The target is a two-component system regulatory protein from Xanthomonas, possibly a single domain of it.

Target sequence: MRAVLLGATGRDLDLTQVEFRLLRTLCAAPGRVYSREQLMDHVYVDHRIVTDRTVDSHIKNLRRKLAEVGGEEWVRSVYGVGYRFEYLATEA

Starting nanobody (both chains are numbered sequentially): EVQLVESGGGLVQAGGSLRLSCVASGINIGNHLLAWYRQPPGNERDWVATIVRGLSLEADSVKGRFTVSRDNAKNTLYLQMNSLEPEDTATYYCWDYPNDIWGQGTLVTVSS

Co-folded model of the target and the binder:
Amino acid sequence: MRAVLLGATGRDLDLTQVEFRLLRTLCAAPGRVYSREQLMDHVYVDHRIVTDRTVDSHIKNLRRKLAEVGGEEWVRSVYGVGYRFEYLATEA
Amino acid sequence: EVQLVESGGGLVQAGGSLRLSCVASGINIGNHLLAWYRQPPGNERDWVATIVRGLSLEADSVKGRFTVSRDNAKNTLYLQMNSLEPEDTATYYCWDYPNDIWGQGTLVTVSS
């Protein structure tokens, strides 16, 4: 599954399945803070994923790929709690 | 004042297509995070799709069938719905994240 870059083309960001599910989970409820455990529950709900990577490692890679659309700061760390999706309106 | 108005809903047979529109006034939606949600009869409001800048995401239940897009010149968010199924029957709402504003909704009914 892939996030699609809209506008000039329908370009893929080439996210891994885990990265895509993390992004989808966070984007579906912007502003909501998810613990690492809650994120894992949402990501692995329908299959057994064998991964030796932490949520933090997956988020790091997701942020790096989101930089292609200027979104590296959209996934925010909430110290001691987890992560949330945040997108501040910018002036046109 | 800020207002979102959805349109394009209606009765359609299974396998059919509809395009929903969400016209914004009082704001420029340019680079806003915008989303579509739907509320099936007697159920909770479910996320359908999100567009943020040039990135779009769709729920698994509609992937490959629905496409979210926007036309900044018309200040309008769209949802193209193809291969409609009776389970897609719901009131569809658009949402503007920065202002936390919802439209009034447009009803889509898919008959078999």

All structures and binding effects here come from computation rather than measurement.

The first mutant is R53K+G54K+L57V, all in the binder's CDR2. Predicted affinity is higher, and this becomes the working design. K53 gives up arginine's hydrogen bonds to the backbone of target V69 and G70, but stays against W74 and reaches Y87. Where glycine only grazed the target, K54 makes a backbone hydrogen bond with its L6 and rests on V69. The shorter V57 trades target F20 and C27 for R24, keeping L23, while binder W47 and T50 settle onto C27. A closer fit is plausible, though no single mutation can take the credit.

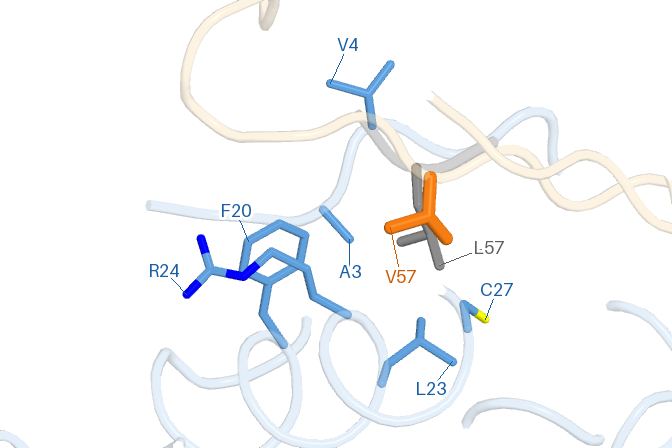
L57V near target F20, L23, R24 and C27, with the old side chain gray, the new one orange and target residues blue. Dashes in these pictures mark polar contacts in a single prediction; the text counts only contacts that most of the models share.

Next is L33E+V57A+P98I, with one mutation in each CDR. Predicted binding is much weaker. No reliable pose emerges, so only the old contacts offer clues. Binder L33 lies on target P30, F85 and Y87, an uninviting surface for glutamate's charge, and alanine would cover less of the target's L23 and R24 than V57 does. P98 has no stable contact to lose.

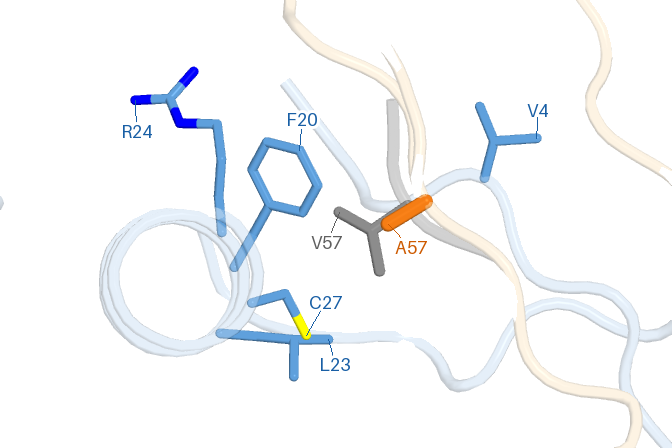
V57A laid onto the working design's pose, near target L23, R24 and C27.

P98A+D100N alters CDR3. The pair is predicted to be helpful and is carried forward. Neither old residue holds the target steadily; A98 now just brushes target L88, N100 makes no lasting contact, and binder L55 leaves target L5. These contacts do not explain the gain. Removing a rigid proline or a negative charge might matter.

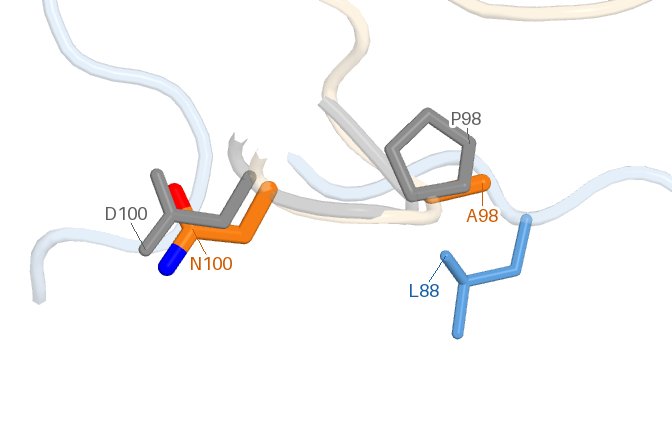
P98A+D100N, shown with target L88.

V52Y, in CDR2, is inferior to the working design by the score. Valine sits against the target's aromatic W74, F85 and Y87, whereas tyrosine meets V69 and W74 in a shifted pose. Binder Y97 and A98 find new contacts, but L33 loses target P30, K53 loses W74, and T50 loses its hydrogen bond to C27. The ring seems too bulky to fit without displacing its neighbors.

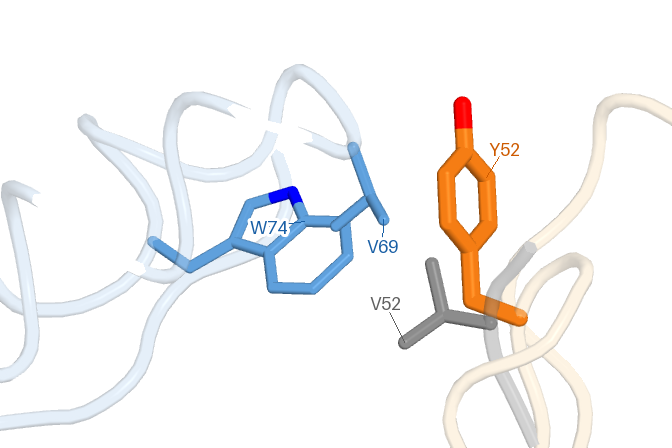
V52Y with target V69 and W74, the old binder laid onto the new pose.

With Y97I in CDR3, predicted affinity is far lower. The tyrosine spreads across target P30, G31, Y87 and L88, and the mutant cannot be placed with confidence. Isoleucine is hydrophobic too, but short and branched, so it may not span this surface.

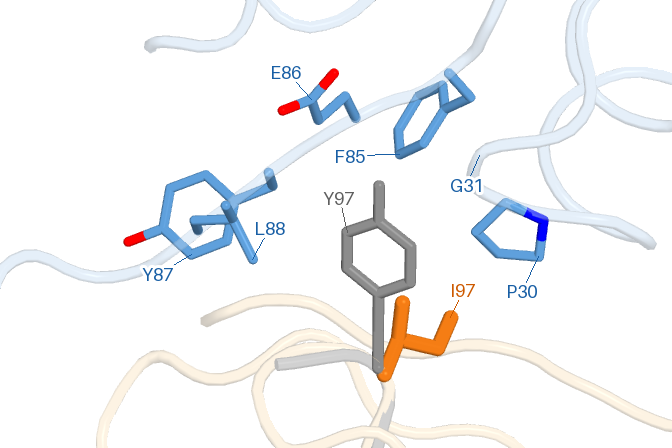
Y97I laid onto the working design's pose, near target P30, G31, Y87 and L88.

Y97L is predicted to be very harmful. Again there is no trustworthy pose to replace tyrosine's contacts with the target loops around P30 and Y87. Moving the branch away from the backbone does not help, suggesting that the position needs more reach or a polar tip.

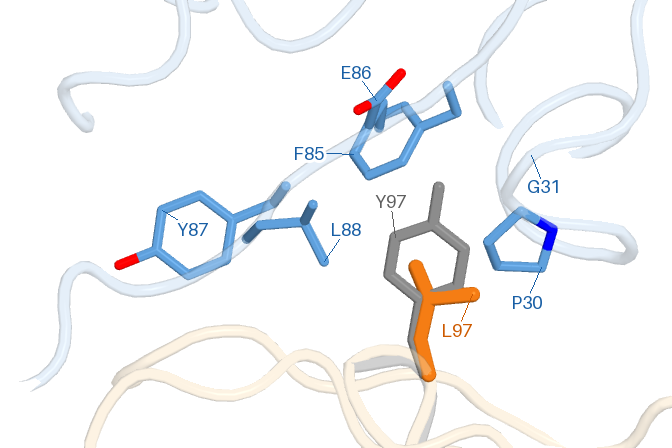
Y97L laid onto the working design's pose, near target P30, G31, Y87 and L88.

For Y97R, predicted binding is stronger, and the mutation joins the working design. Arginine leaves target P30, G31 and Y87, keeps L88, and forms a salt bridge with E86. Its long chain can lie along the leucine while its charged end meets the glutamate, which probably explains the gain. Elsewhere, binder L55 picks up target F85, and S56 hydrogen-bonds to the backbone of L6. Binder N31 and L33 lose their contacts with target Y87, apparently an affordable cost.

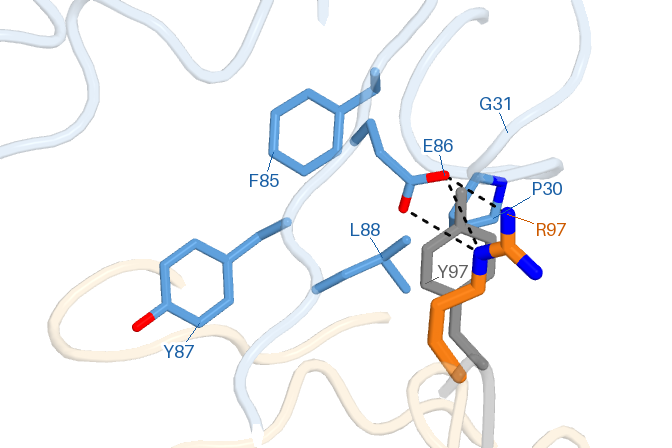
Y97R, shown with target P30, E86, Y87 and L88.

I51Q+R97Y combines a CDR2 mutation with a return to tyrosine. Predicted affinity is much lower. Y97 goes back to target P30 and Y87, and binder N31 and L33 regain Y87. However, the salt bridge disappears, along with the contacts of binder L55, S56 and V57 with target F85, L6 and C27, respectively. I51 only skims target A8, and Q51 has no stable partner. The drop exceeds arginine's earlier gain, so glutamine may add harm, perhaps by unsettling CDR2.

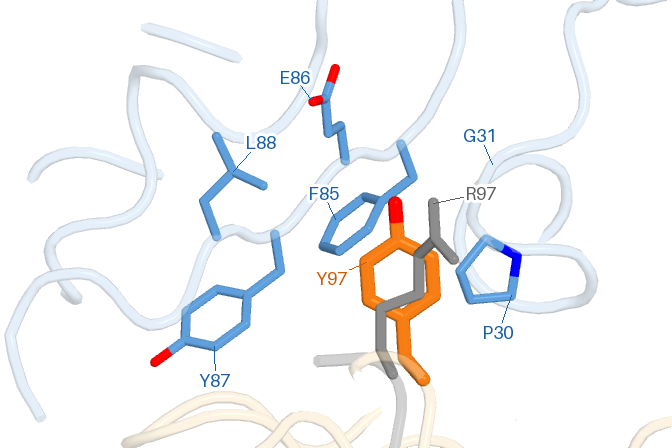
R97Y, shown with target P30, E86, Y87 and L88.

The mutant N31M+L55W+R97N touches all three CDRs. By the score, it is greatly inferior. Binder L55 nestles among target L23, L66, W74 and F85, but tryptophan lies against G7 and V69 instead, as though too large for that pocket. The short, neutral N97 loses the salt bridge to target E86 and only grazes P30 and Y87. Binder T50, V52 and K53 also lose contacts. Gains such as M31's backbone hydrogen bond to target Y87 do not compensate, and the blame cannot be divided among the mutations.

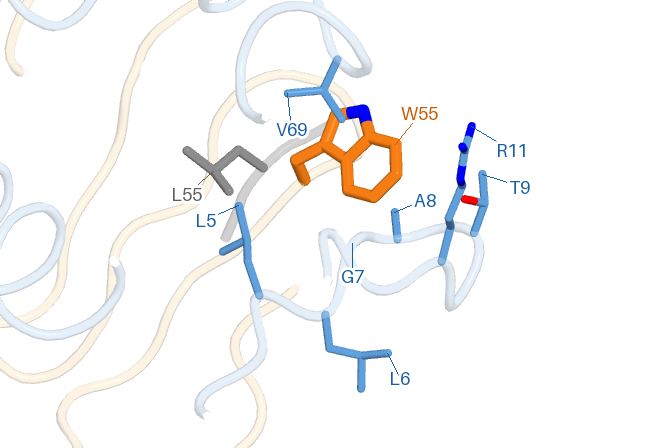
L55W, shown with target L6, G7 and V69.

S56T, in CDR2, leaves predicted affinity about the same, and the working design keeps serine. S56 hydrogen-bonds to the backbone of target L6 and G7, while threonine only lightly touches L6, G7 and A8. Those bonds therefore appear to contribute little on balance.

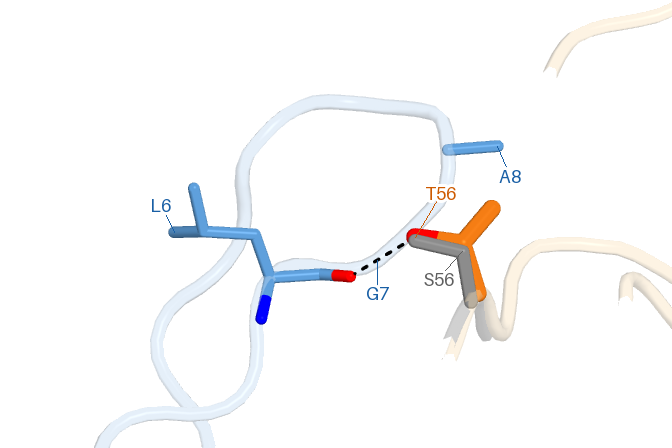
S56T beside target L6, G7 and A8.

T50Y, also in CDR2, makes predicted binding far weaker. The small threonine hydrogen-bonds to the backbone of target C27, and the mutant has no dependable pose. Tyrosine also has a hydroxyl, but carries it much farther out, on a ring that probably has no room here.

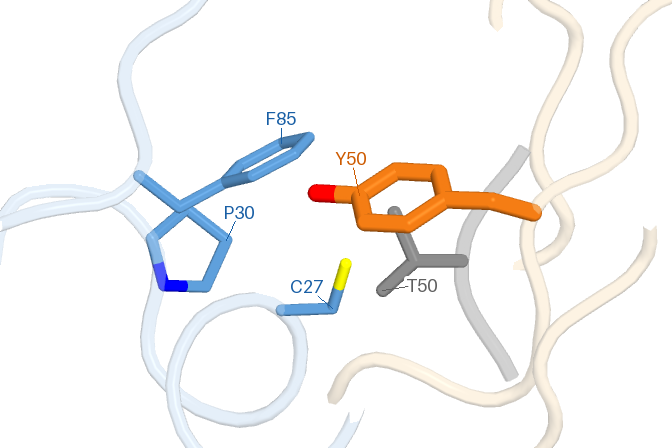
T50Y, shown with target C27, P30 and F85.

V52L is predicted to be harmless, with no clear gain, so valine stays. Leucine lies against the same target residues, W74, F85 and Y87. This aromatic patch seems to accept a slightly larger aliphatic side chain, though it does not accommodate tyrosine as well.

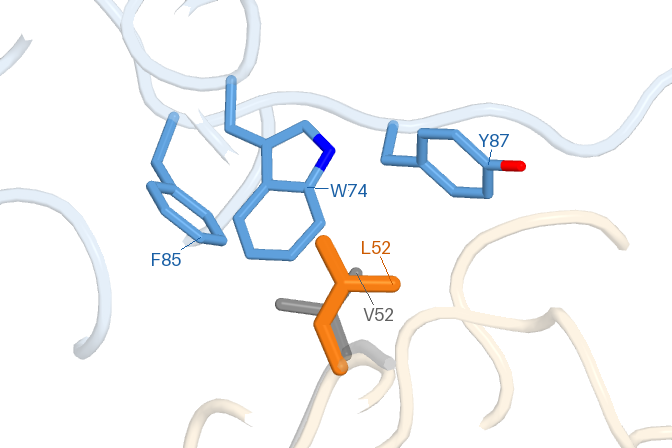
V52L against target W74, F85 and Y87.

H32Q+T50W+V52F changes CDR1 and CDR2. Predicted affinity is far lower, and the binder's placement becomes uncertain. H32 has only a glancing contact with target A89. The likelier culprits are the new rings, which replace T50 at target C27 and V52 on the aromatic patch. That reading fits the tyrosine mutants at both positions, though the three effects are not separated.

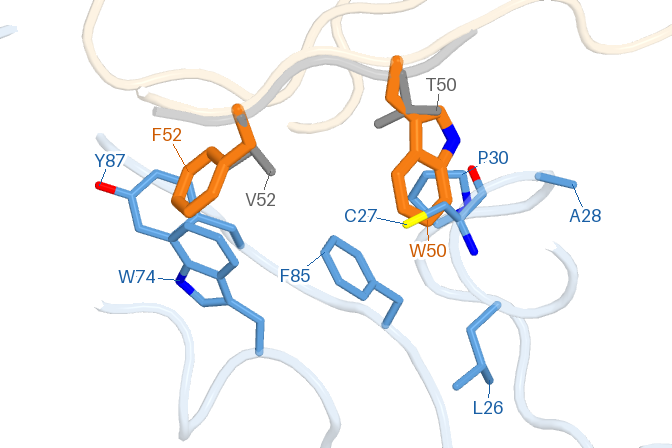
T50W+V52F laid onto the working design's pose, near target C27, W74, F85 and Y87.

V57Y is predicted to be severely harmful. In the working design, this CDR2 valine is now tucked among target L5, L23, R24 and C27. No convincing pose is found with tyrosine, which likely overfills the space against the target's helix.

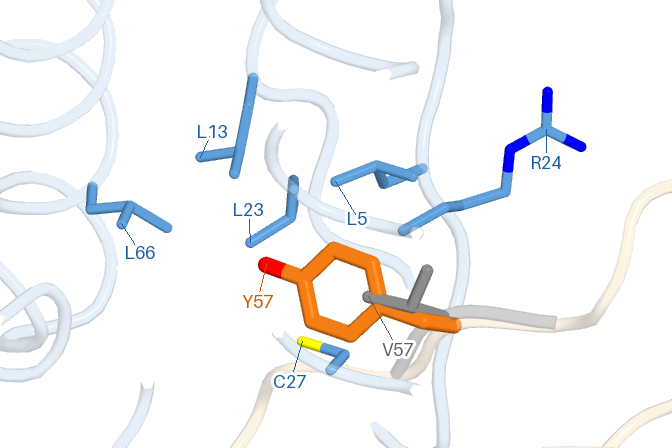
V57Y laid onto the working design's pose, near target L5, L23, R24 and C27.

With I27T+K54R, in CDR1 and CDR2, predicted binding is essentially unchanged, and neither mutation is kept. Binder position 27 makes no stable contact either way. Like lysine, R54 rests on target V69; it swaps T9 for L6 and hydrogen-bonds to the backbone of E68. Meanwhile, binder S56 loses its bond to target L6. Either long, basic side chain appears to serve.

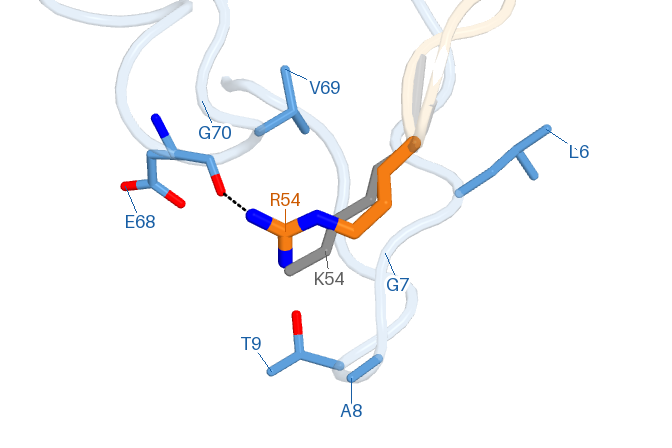
K54R, shown with target L6, T9, E68 and V69.

V52K gives much weaker predicted binding. The mutant yields no credible pose. Lysine can lie along aromatic rings, as binder K53 does, but replacing the valine against target W74, F85 and Y87 probably forces a long, charged side chain into a confined nonpolar space.

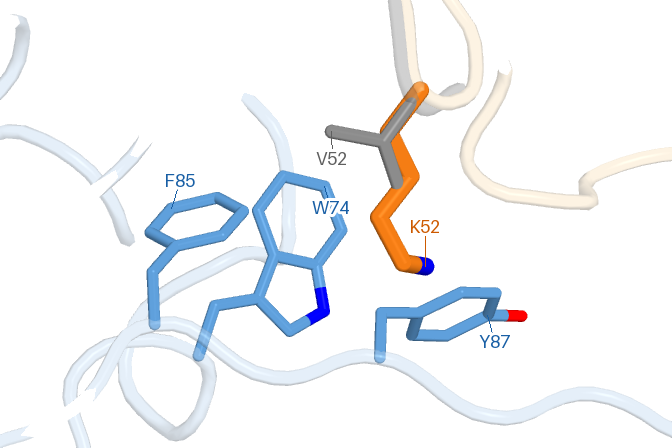
V52K laid onto the working design's pose, near target W74, F85 and Y87.

The best design overall carries R53K+G54K+L57V+Y97R+P98A+D100N. It is far superior to the starting nanobody by the score, and its interface is predicted with moderate confidence.

Final sequence: EVQLVESGGGLVQAGGSLRLSCVASGINIGNHLLAWYRQPPGNERDWVATIVKKLSVEADSVKGRFTVSRDNAKNTLYLQMNSLEPEDTATYYCWDRANNIWGQGTLVTVSS

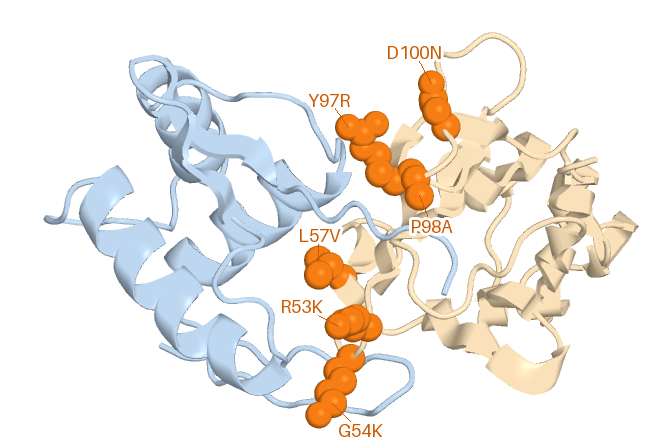
The final complex, with the target pale blue, the binder pale orange and side chains that differ from the start as orange spheres.

For this target, the predictions favor a CDR2 of compact side chains fitted closely to a hydrophobic surface. Binder position 50 suits a small threonine that can bond to the backbone of target C27. Position 52 takes valine or leucine against W74, F85 and Y87. L55 fills the pocket formed by target L23, L66, W74 and F85, and V57 fits beside L23, R24 and C27, although neither residue's benefit is isolated. Lysine works at binder position 53, lysine or arginine at 54, and serine or threonine at 56. In CDR3, the favored residue at 97 is arginine, which reaches target E86 and lies on L88, with A98 and N100 favored as a pair.

Supporting contacts persist from the start: binder L33 and W95 on target P30, Y37 bonded to the backbone of A28, W47 against the R24 helix, and D60 in a salt bridge with R24. Apart from L33, these are untested. The predictions argue against aromatic rings at binder positions 50, 52 and 57, lysine at 52, and isoleucine or leucine at 97. Tryptophan at 55 and glutamate at 33 are also suspect, though each appears only alongside other mutations.